The target was the ribosomal protein S18 acetylase RimI from Dyadobacter, possibly a single domain of it.

Target sequence: MNQVLIIRHAVLHDLPSLLHLANQLSDTVQVSEQYLQEHLSALLADDNHCILVATQEGMVVGYISGYFHQAIYASAMVAYIDEVVVDSGSRARSIGSQMMQKFEKLCQEKGCRLISLATFGAKDFYEKLGYRTKASYFKKSLP

Starting nanobody, numbered sequentially rather than by an antibody scheme: QVQLQESGGGLVQPGGSLRLSCAASGTISKITILGWYRQAPGKERELVASILRSGLKIYAESVEGRFTISRDNVKNTLYLQMNSLKPEDTAMYYCRDWDSSSWGQGTQVTVSS

Here is the predicted structure of the unmutated complex.
């Protein structure tokens, strides 16, 4: 029996699943429960943010998050993907690509002309989806 | 590997109350997320309530105000107090430990007039 994957916008009661999945982003990521409690409702209500969850048999097995902004250099709205996570207990590689496809479709519907992201260890995954590296990503911590 | 066993289900009239228990074979005080799911015949499982290690409790809209999740770290038991029960609450109820991905075998709750 084929299990149907449903990709939908996150809701507030997805908080435990989002916490669980976000803690899998890397070995060094530990998401604050307090942060999610204080900010998730506002993130879900922000028209410039998008959090999609992938569900299989009613269980959240992945999420993708990003935001949209107008960019002078693109003469258009652009999207940035912050996070793409598939639950380590869900081994199907198609979950990630399906979330990406749904997010890309939403970006096209919003008039975005490009999508960007940064990745440390998933280069091959994104290249197979048509993404190309063009620039270095730099970070600086602020006090 | 934590093993989970639900109990406390049964037949109850609309408006009634039940308290479900989920006994764990091991220590639950450090488990990041514990929760209750339910599944009615022909429907997908749905998350009903969860409790984080911090004590934060999160409920589905359909049960908020009527259900209360709690845990007893001494007895290693998770509870779901269900008040003002409705026929649509009829389902098999499962507890879950997200850290080990363990599930219980379920306990049936039936609400009928």
């Amino acid at each position: 029996m084929n299990q149907v994957l449903i990709i939908r916008h996150a809701v507030l009661h997805d908080l435990p699943s989002l916490l669980h999945l976000a803690n899998q982003l890397s070995d060094t990521v530990q998401v604050s429960e307090q942060y999610l409690q204080e900010h998730l409702s506002a993130l879900l209500a922000d028209d410039n943010h998008c959090i999609l969850v992938a569900t299989q048999e009613g269980m959240v097995v992945g999420y993708i998050s990003g935001y949209f902004h107008q960019a002078i250099y693109a003469s258009a709205m652009v999207a940035y993907i912050d996070e793409v996570v598939v639950d380590s207990g869900s081994r199907a590689r198609s979950i990630g690509s399906q979330m990406m496809q749904k997010f890309e479709k939403l970006c096209q519907e919003k008039g975005c002309r490009l999508i960007s992201l940064a990745t440390f260890g998933a280069k091959d995954f994104y290249e197979k989806l048509g993404y190309r590296t063009k620039a270095s990503y730099f970070k600086k911590s602020l006090p | 590997q934590v093993q989970l066993q639900e109990s406390g289900g049964g037949l109850v009239q609309p408006g009634g109350s039940l308290r479900l228990s989920c006994a764990a074979s091991g220590t639950i005080s450090k488990i990041t997320i514990l929760g209750w799911y339910r599944q009615a015949p022909g429907k997908e499982r749905e998350l009903v309530a969860s409790i984080l290690r911090s004590g934060l409790k999160i409920y589905a809209e359909s049960v908020e105000g009527r259900f209360t999740i709690s845990r007893d770290n001494v007895k290693n038991t998770l509870y779901l107090q269900m008040n003002s029960l409705k026929p649509e609450d009829t389902a098999m109820y499962y507890c879950r430990d997200w850290d080990s991905s363990s599930w219980g075998q379920g306990t049936q709750v039936t609400v009928s007039s």

All structures and binding effects described here were predicted by computation, and none was measured.

## Step 1: R53K

Modeling suggested that, upon R53K, the binder retained about the same affinity for the target. R53, in the binder's CDR2, only grazed E33 of the target, and lysine did likewise. Both side chains are long and positively charged, but neither engaged the glutamate closely, which may explain why the exchange mattered so little. The starting design remained the parent sequence.

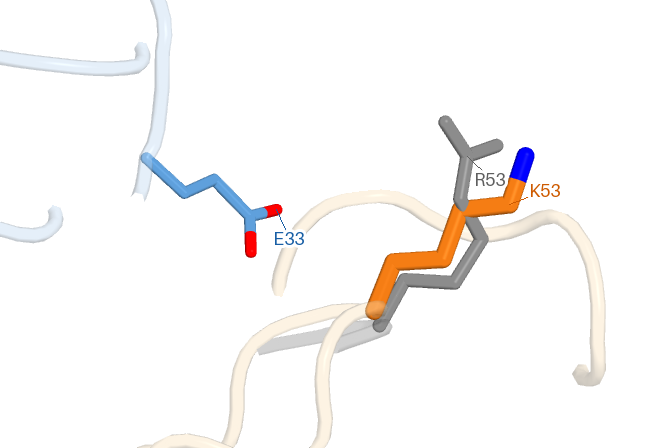
R53K beside target E33, with the old side chain in gray, the new one in orange and the target in blue. The close-ups each come from a single predicted structure, whose polar contacts are dashed; some don't hold up in repeat predictions, and the text doesn't count them.

## Step 2: S50L + W98E

Variant S50L + W98E showed a large loss in predicted affinity. In the parent sequence, S50 of CDR2 lay against target P16, and W98 of CDR3 rested on H20 in the same helix. The variant could not be placed on the target with confidence. Leucine may have crowded a space suited to serine, or glutamate may have been a poor substitute for a broad aromatic ring. The effects could not be separated, and neither edit was kept.

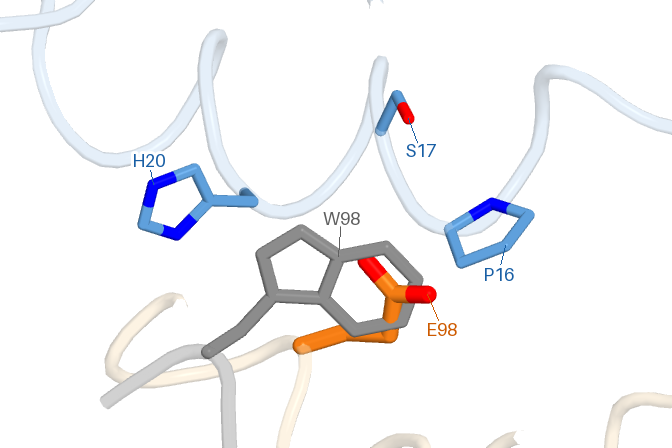
W98E with target P16, S17 and H20.

## Step 3: R53H + S54G

With R53H + S54G, predicted binding went down sharply. Binder S54 had formed a hydrogen bond to target E33, while its neighbor R53 only brushed that residue. No reliable bound structure emerged for the variant. Glycine lacks serine's hydroxyl and makes a loop more flexible, so it was a plausible cause, although the histidine may also have contributed. Both edits were discarded.

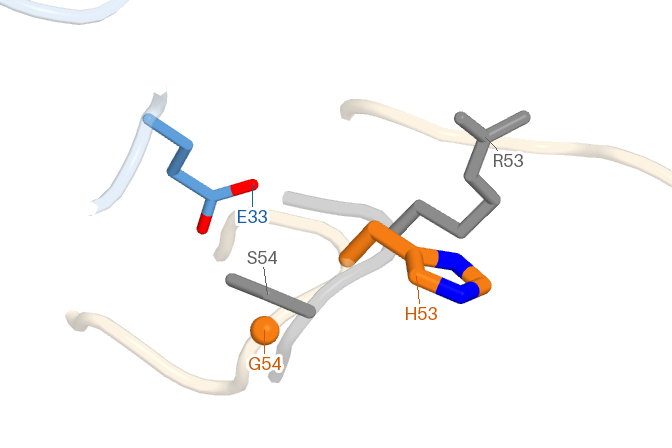
R53H and S54G near target E33.

## Step 4: L52G

For L52G, the prediction was a large loss of affinity. L52 in the binder's CDR2 had packed against target L19 and E33, spanning two helical stretches. With glycine, the binding mode became uncertain. Removing the side chain presumably left a gap where leucine had shielded nonpolar surface from water, and it may have loosened the loop as well. Leucine was retained.

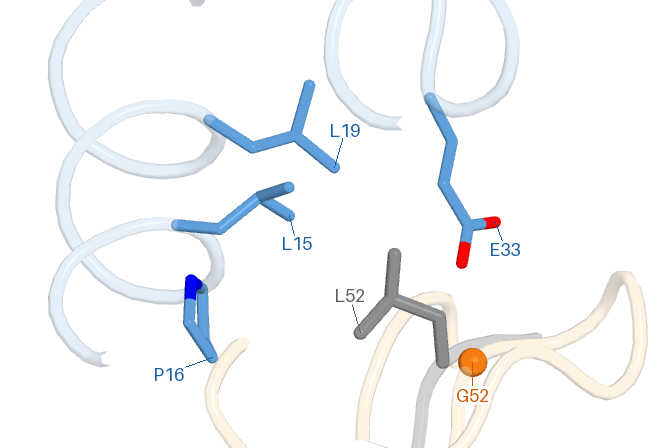
L52G with target L15, P16, L19 and E33.

## Step 5: R96A

The modeled interface of R96A was far weaker than that of the parent sequence. R96, in the binder's CDR3, lay near target M59 but had no persistent contact with the target, and yet the alanine variant had no dependable bound position. The contacts did not explain this result. A long side chain may have supported the surrounding binder residues, and the edit was dropped.

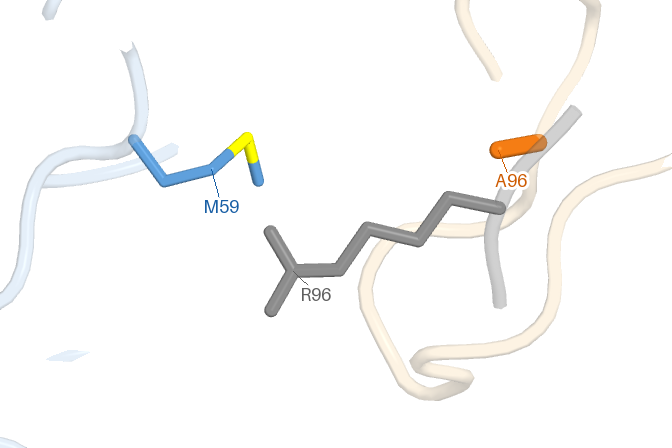
R96A near target M59.

## Step 6: L56I

The interaction made by the L56I variant was predicted to gain strength over the parent sequence. Leucine at this CDR2 position had packed against target Q37, whereas isoleucine reached both Q37 and E33. The two side chains are isomers, but isoleucine branches closer to the backbone. That shape probably fitted better against the methylene groups of the two target residues, which offer nonpolar surface despite their polar tips. L56I was carried forward into the parent sequence.

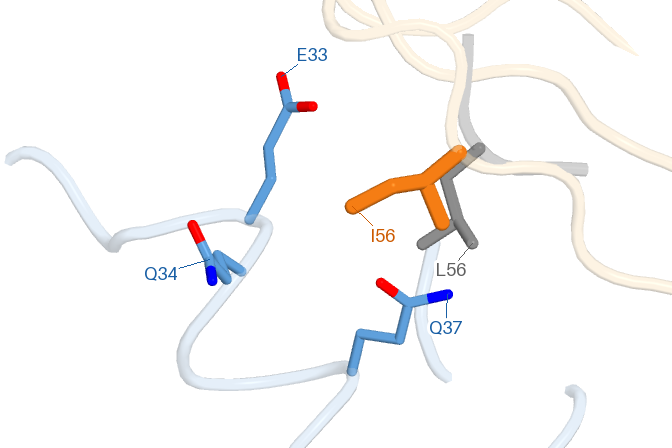
L56I with target E33, Q34 and Q37.

## Step 7: W98Y

Upon W98Y, the modeled binder kept roughly its previous affinity. Tyrosine preserved the packing that tryptophan had made on target H20 and also touched P16. Flat aromatic rings sit well against both histidine and proline, so either residue appeared able to cover this part of the helix. The added contact brought no clear advantage, and W98 stayed.

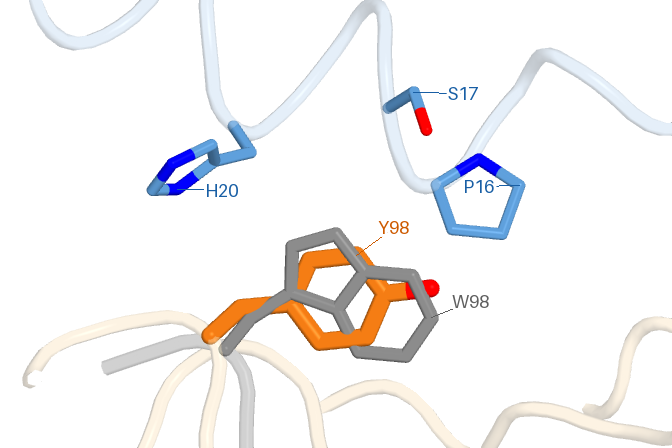
W98Y with target P16, S17 and H20.

## Step 8: I58K

Variant I58K, assessed against the target, gave a steep fall in predicted affinity. I58 of the binder's CDR2 had nestled against target H13, L15 and P16, and the lysine variant yielded no trustworthy complex. This patch is largely nonpolar, and placing an ammonium group there would probably cost hydration without supplying a charge partner. The parent sequence was unchanged.

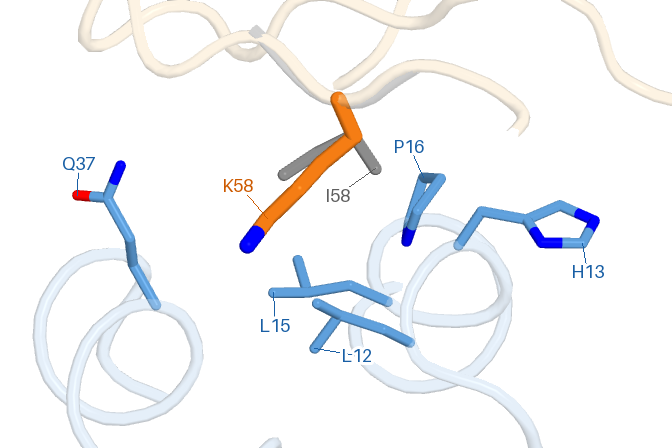
I58K, laid onto the pose of the parent sequence, with target L12, H13, L15, P16 and Q37.

## Step 9: W98N

With W98N, computed binding dropped greatly. Binder W98 had covered target H20, and with asparagine the nanobody had no well-defined place on the target. Asparagine can form hydrogen bonds but offers little surface for packing. Set beside the tolerated tyrosine, this suggested that the position depended on a broad ring. The edit was not kept.

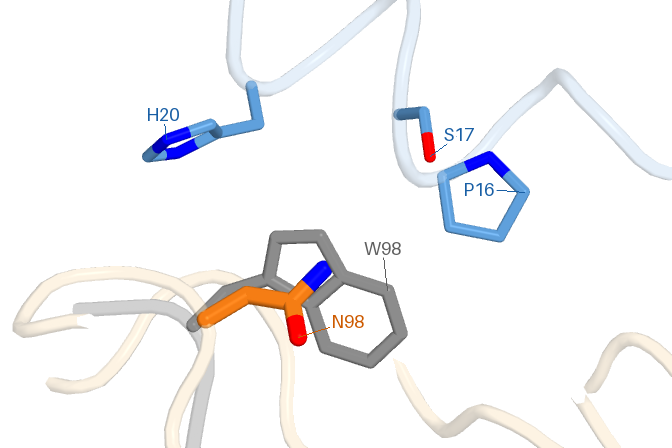
W98N with target P16, S17 and H20.

## Step 10: W98L

W98L was predicted to cause a large loss of affinity. Leucine packed on target P16 but gave up the contact with H20, which instead formed a hydrogen bond with the neighboring binder residue D99. That new bond evidently did not compensate. Hydrophobicity alone therefore seemed insufficient at position 98, since leucine lacks the reach and flat face of tryptophan or tyrosine. Tryptophan remained in place.

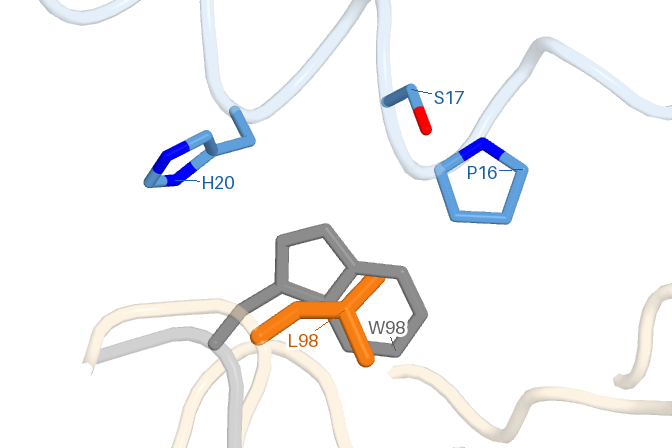
W98L with target P16, S17 and H20.

## Step 11: S54D + W98R

The interface of S54D + W98R was computed to be much worse than that of the parent sequence. Binder S54 had bonded to target E33 through both its backbone and its side chain, and W98 had lain on H20. The variant's orientation on the target was unresolved. Aspartate would replace a hydrogen bond donor with a negative charge beside a glutamate, while arginine would replace the aromatic ring with a flexible cation. Either could have been responsible, and both were discarded.

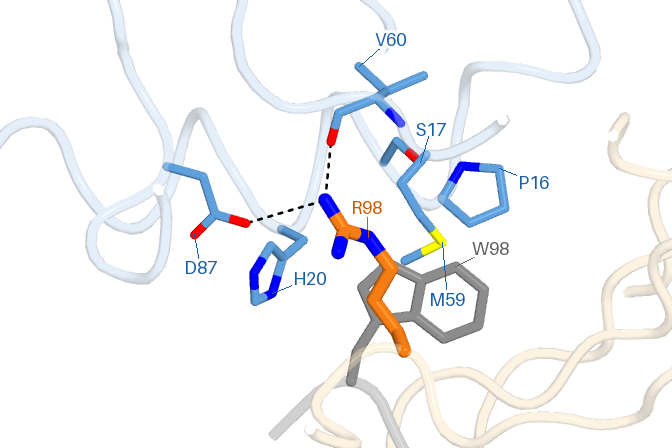
W98R with target P16, S17, H20, M59, V60 and D87.

## Step 12: I56N

The interaction made by I56N lost much of its predicted strength. Binder I56 had packed against target E33 and Q37, but asparagine barely reached Q37 and no longer packed on E33. An amide might seem a natural partner for these polar residues. Together with step 6, however, the result suggested that they were better met by a well-fitting hydrocarbon along their flanks. Isoleucine was retained.

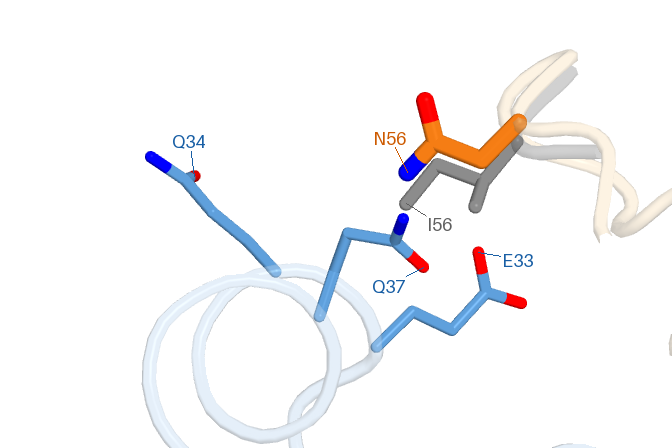
I56N with target E33, Q34 and Q37.

## Step 13: I56K + W98T

Modeling indicated that, upon I56K + W98T, the binder lost a great deal of affinity. The edits replaced the isoleucine lying on target E33 and Q37 and the tryptophan lying on H20, and no convincing complex resulted. Lysine could in principle pair with E33, but any such attraction did not rescue the variant. Both positions had already fared badly with a small polar residue, so either edit may have done the damage. Neither was carried forward.

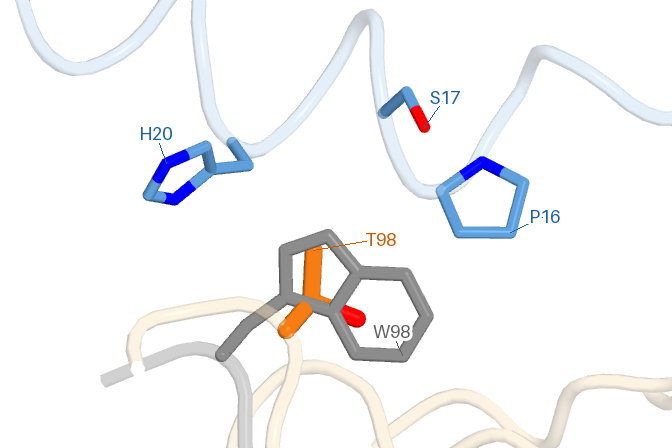
W98T with target P16, S17 and H20.

## Step 14: S50G + S54D

Variant S50G + S54D showed a severe loss in computed affinity. In the parent sequence, these CDR2 serines packed on target P16 and hydrogen bonded to target E33, respectively. Without them, the bound arrangement was uncertain. Repulsion between aspartate and E33 was again a reasonable explanation, but glycine also removed the small side chain facing P16. Neither serine was ever changed alone, so their individual importance stayed unsettled, and both were kept.

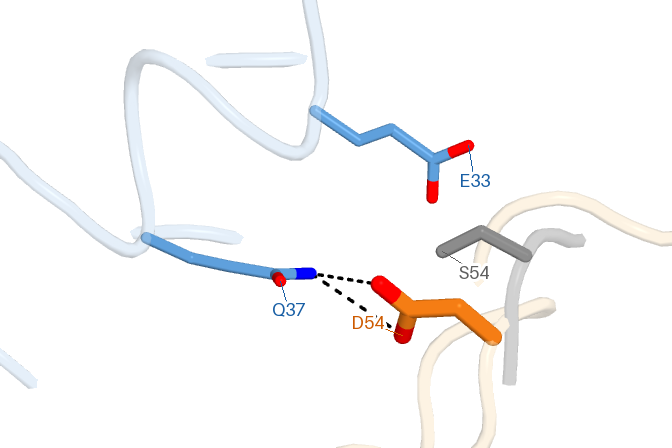
S54D with target E33 and Q37.

## Step 15: R96T

With R96T, predicted binding went down, though less drastically than with alanine. In the parent sequence at this stage, binder R96 lightly touched target M59, whereas threonine made no lasting contact with the target. So faint a contact explained the loss only in part. Still, both shorter replacements had weakened the modeled complex, which suggested that the position benefited from bulk or reach. The edit was dropped.

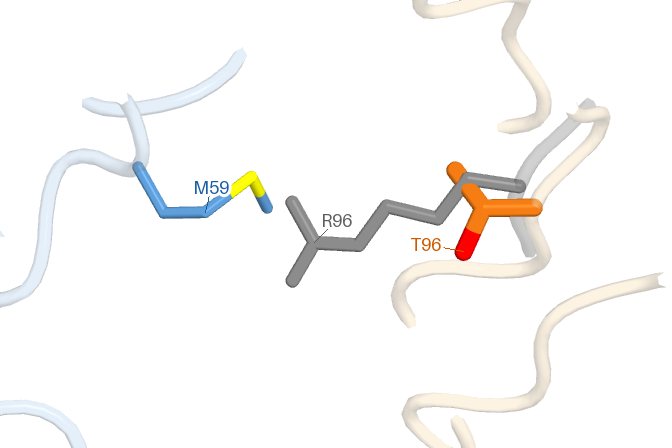
R96T near target M59.

## Step 16: I58V + R96Y

For I58V + R96Y, the prediction was a gain in affinity. Valine, one methylene smaller than isoleucine, preserved the packing on target H13, L15 and P16. Tyrosine packed against target M59, which arginine had only grazed, while binder E44 lost its packing on target G58. Aromatic rings associate favorably with methionine, making tyrosine an attractive explanation, but neither edit was tested alone. Both entered the parent sequence.

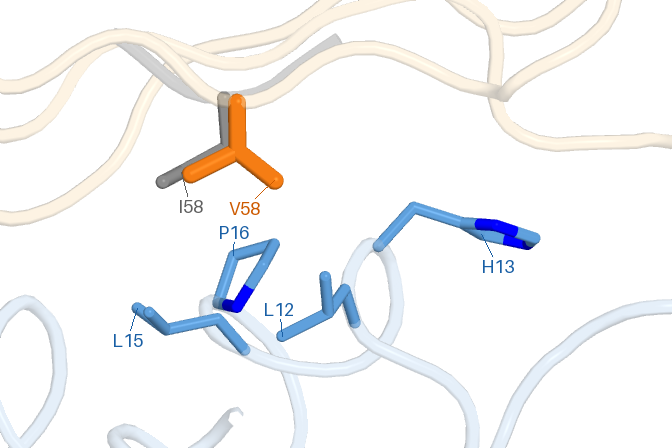
I58V with target L12, H13, L15 and P16.

## Step 17: T32N

The modeled interface of T32N was better than that of the parent sequence. At this CDR1 position, threonine and asparagine alike made only glancing contact with target E33. The differences lay elsewhere in the binder: R53 gained a backbone hydrogen bond to E33, and E44 recovered its packing on target G58. Asparagine may thus have acted indirectly, by adjusting the neighboring loops or the seating of the nanobody. The edit was kept.

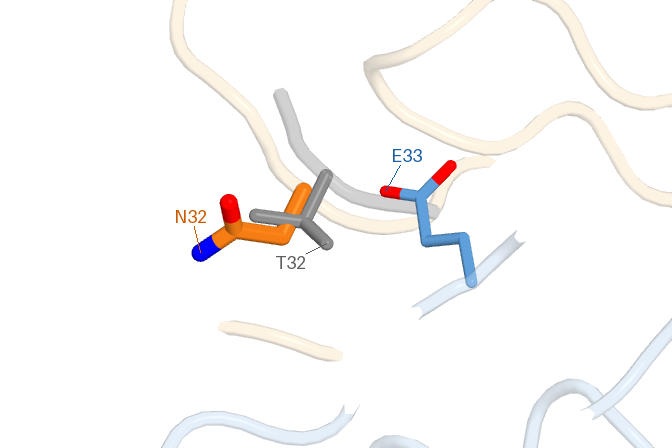
T32N beside target E33.

## The resulting design

The best design combined T32N + L56I + I58V + R96Y. It was predicted to bind far better than the starting nanobody, with a confidently modeled interface.

Final sequence: QVQLQESGGGLVQPGGSLRLSCAASGTISKINILGWYRQAPGKERELVASILRSGIKVYAESVEGRFTISRDNVKNTLYLQMNSLKPEDTAMYYCYDWDSSSWGQGTQVTVSS

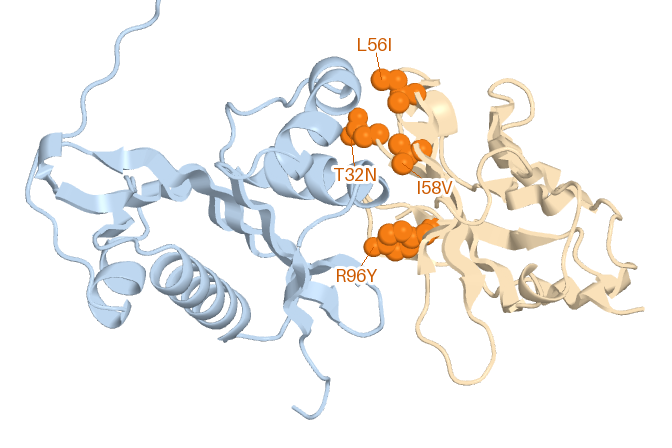
The final complex, with the target in pale blue, the binder in pale orange and the side chains that differ from the start as orange spheres.

Along the target's helical surface from H13 to H20, the predictions favored nonpolar and aromatic packing. Binder I33 covered P16, L19 and H20, L52 met L19 and E33, L47 touched H13, and S50 lay against P16. Position 58 suited a branched hydrocarbon, isoleucine or valine. Position 98 needed an aromatic ring over H20, either tyrosine or tryptophan, and the final tryptophan also packed on P16 and hydrogen bonded to S17.

Around target E33 and Q37, the favored arrangement combined isoleucine at binder position 56 with hydrogen bonds to E33 from S54 and the backbone of R53, helped perhaps indirectly by N32. Target M59 was met by the binder's aromatic Y37, Y96 and W103, while binder E44 lay against the adjacent E57 and G58 loop and bonded to the G58 backbone.

The predictions disfavored glycine at binder position 52, asparagine at 56, lysine at 58, short side chains at 96 and nonaromatic residues at 98. Replacing either serine at 50 or 54 also looked risky, although that evidence came only from combined edits.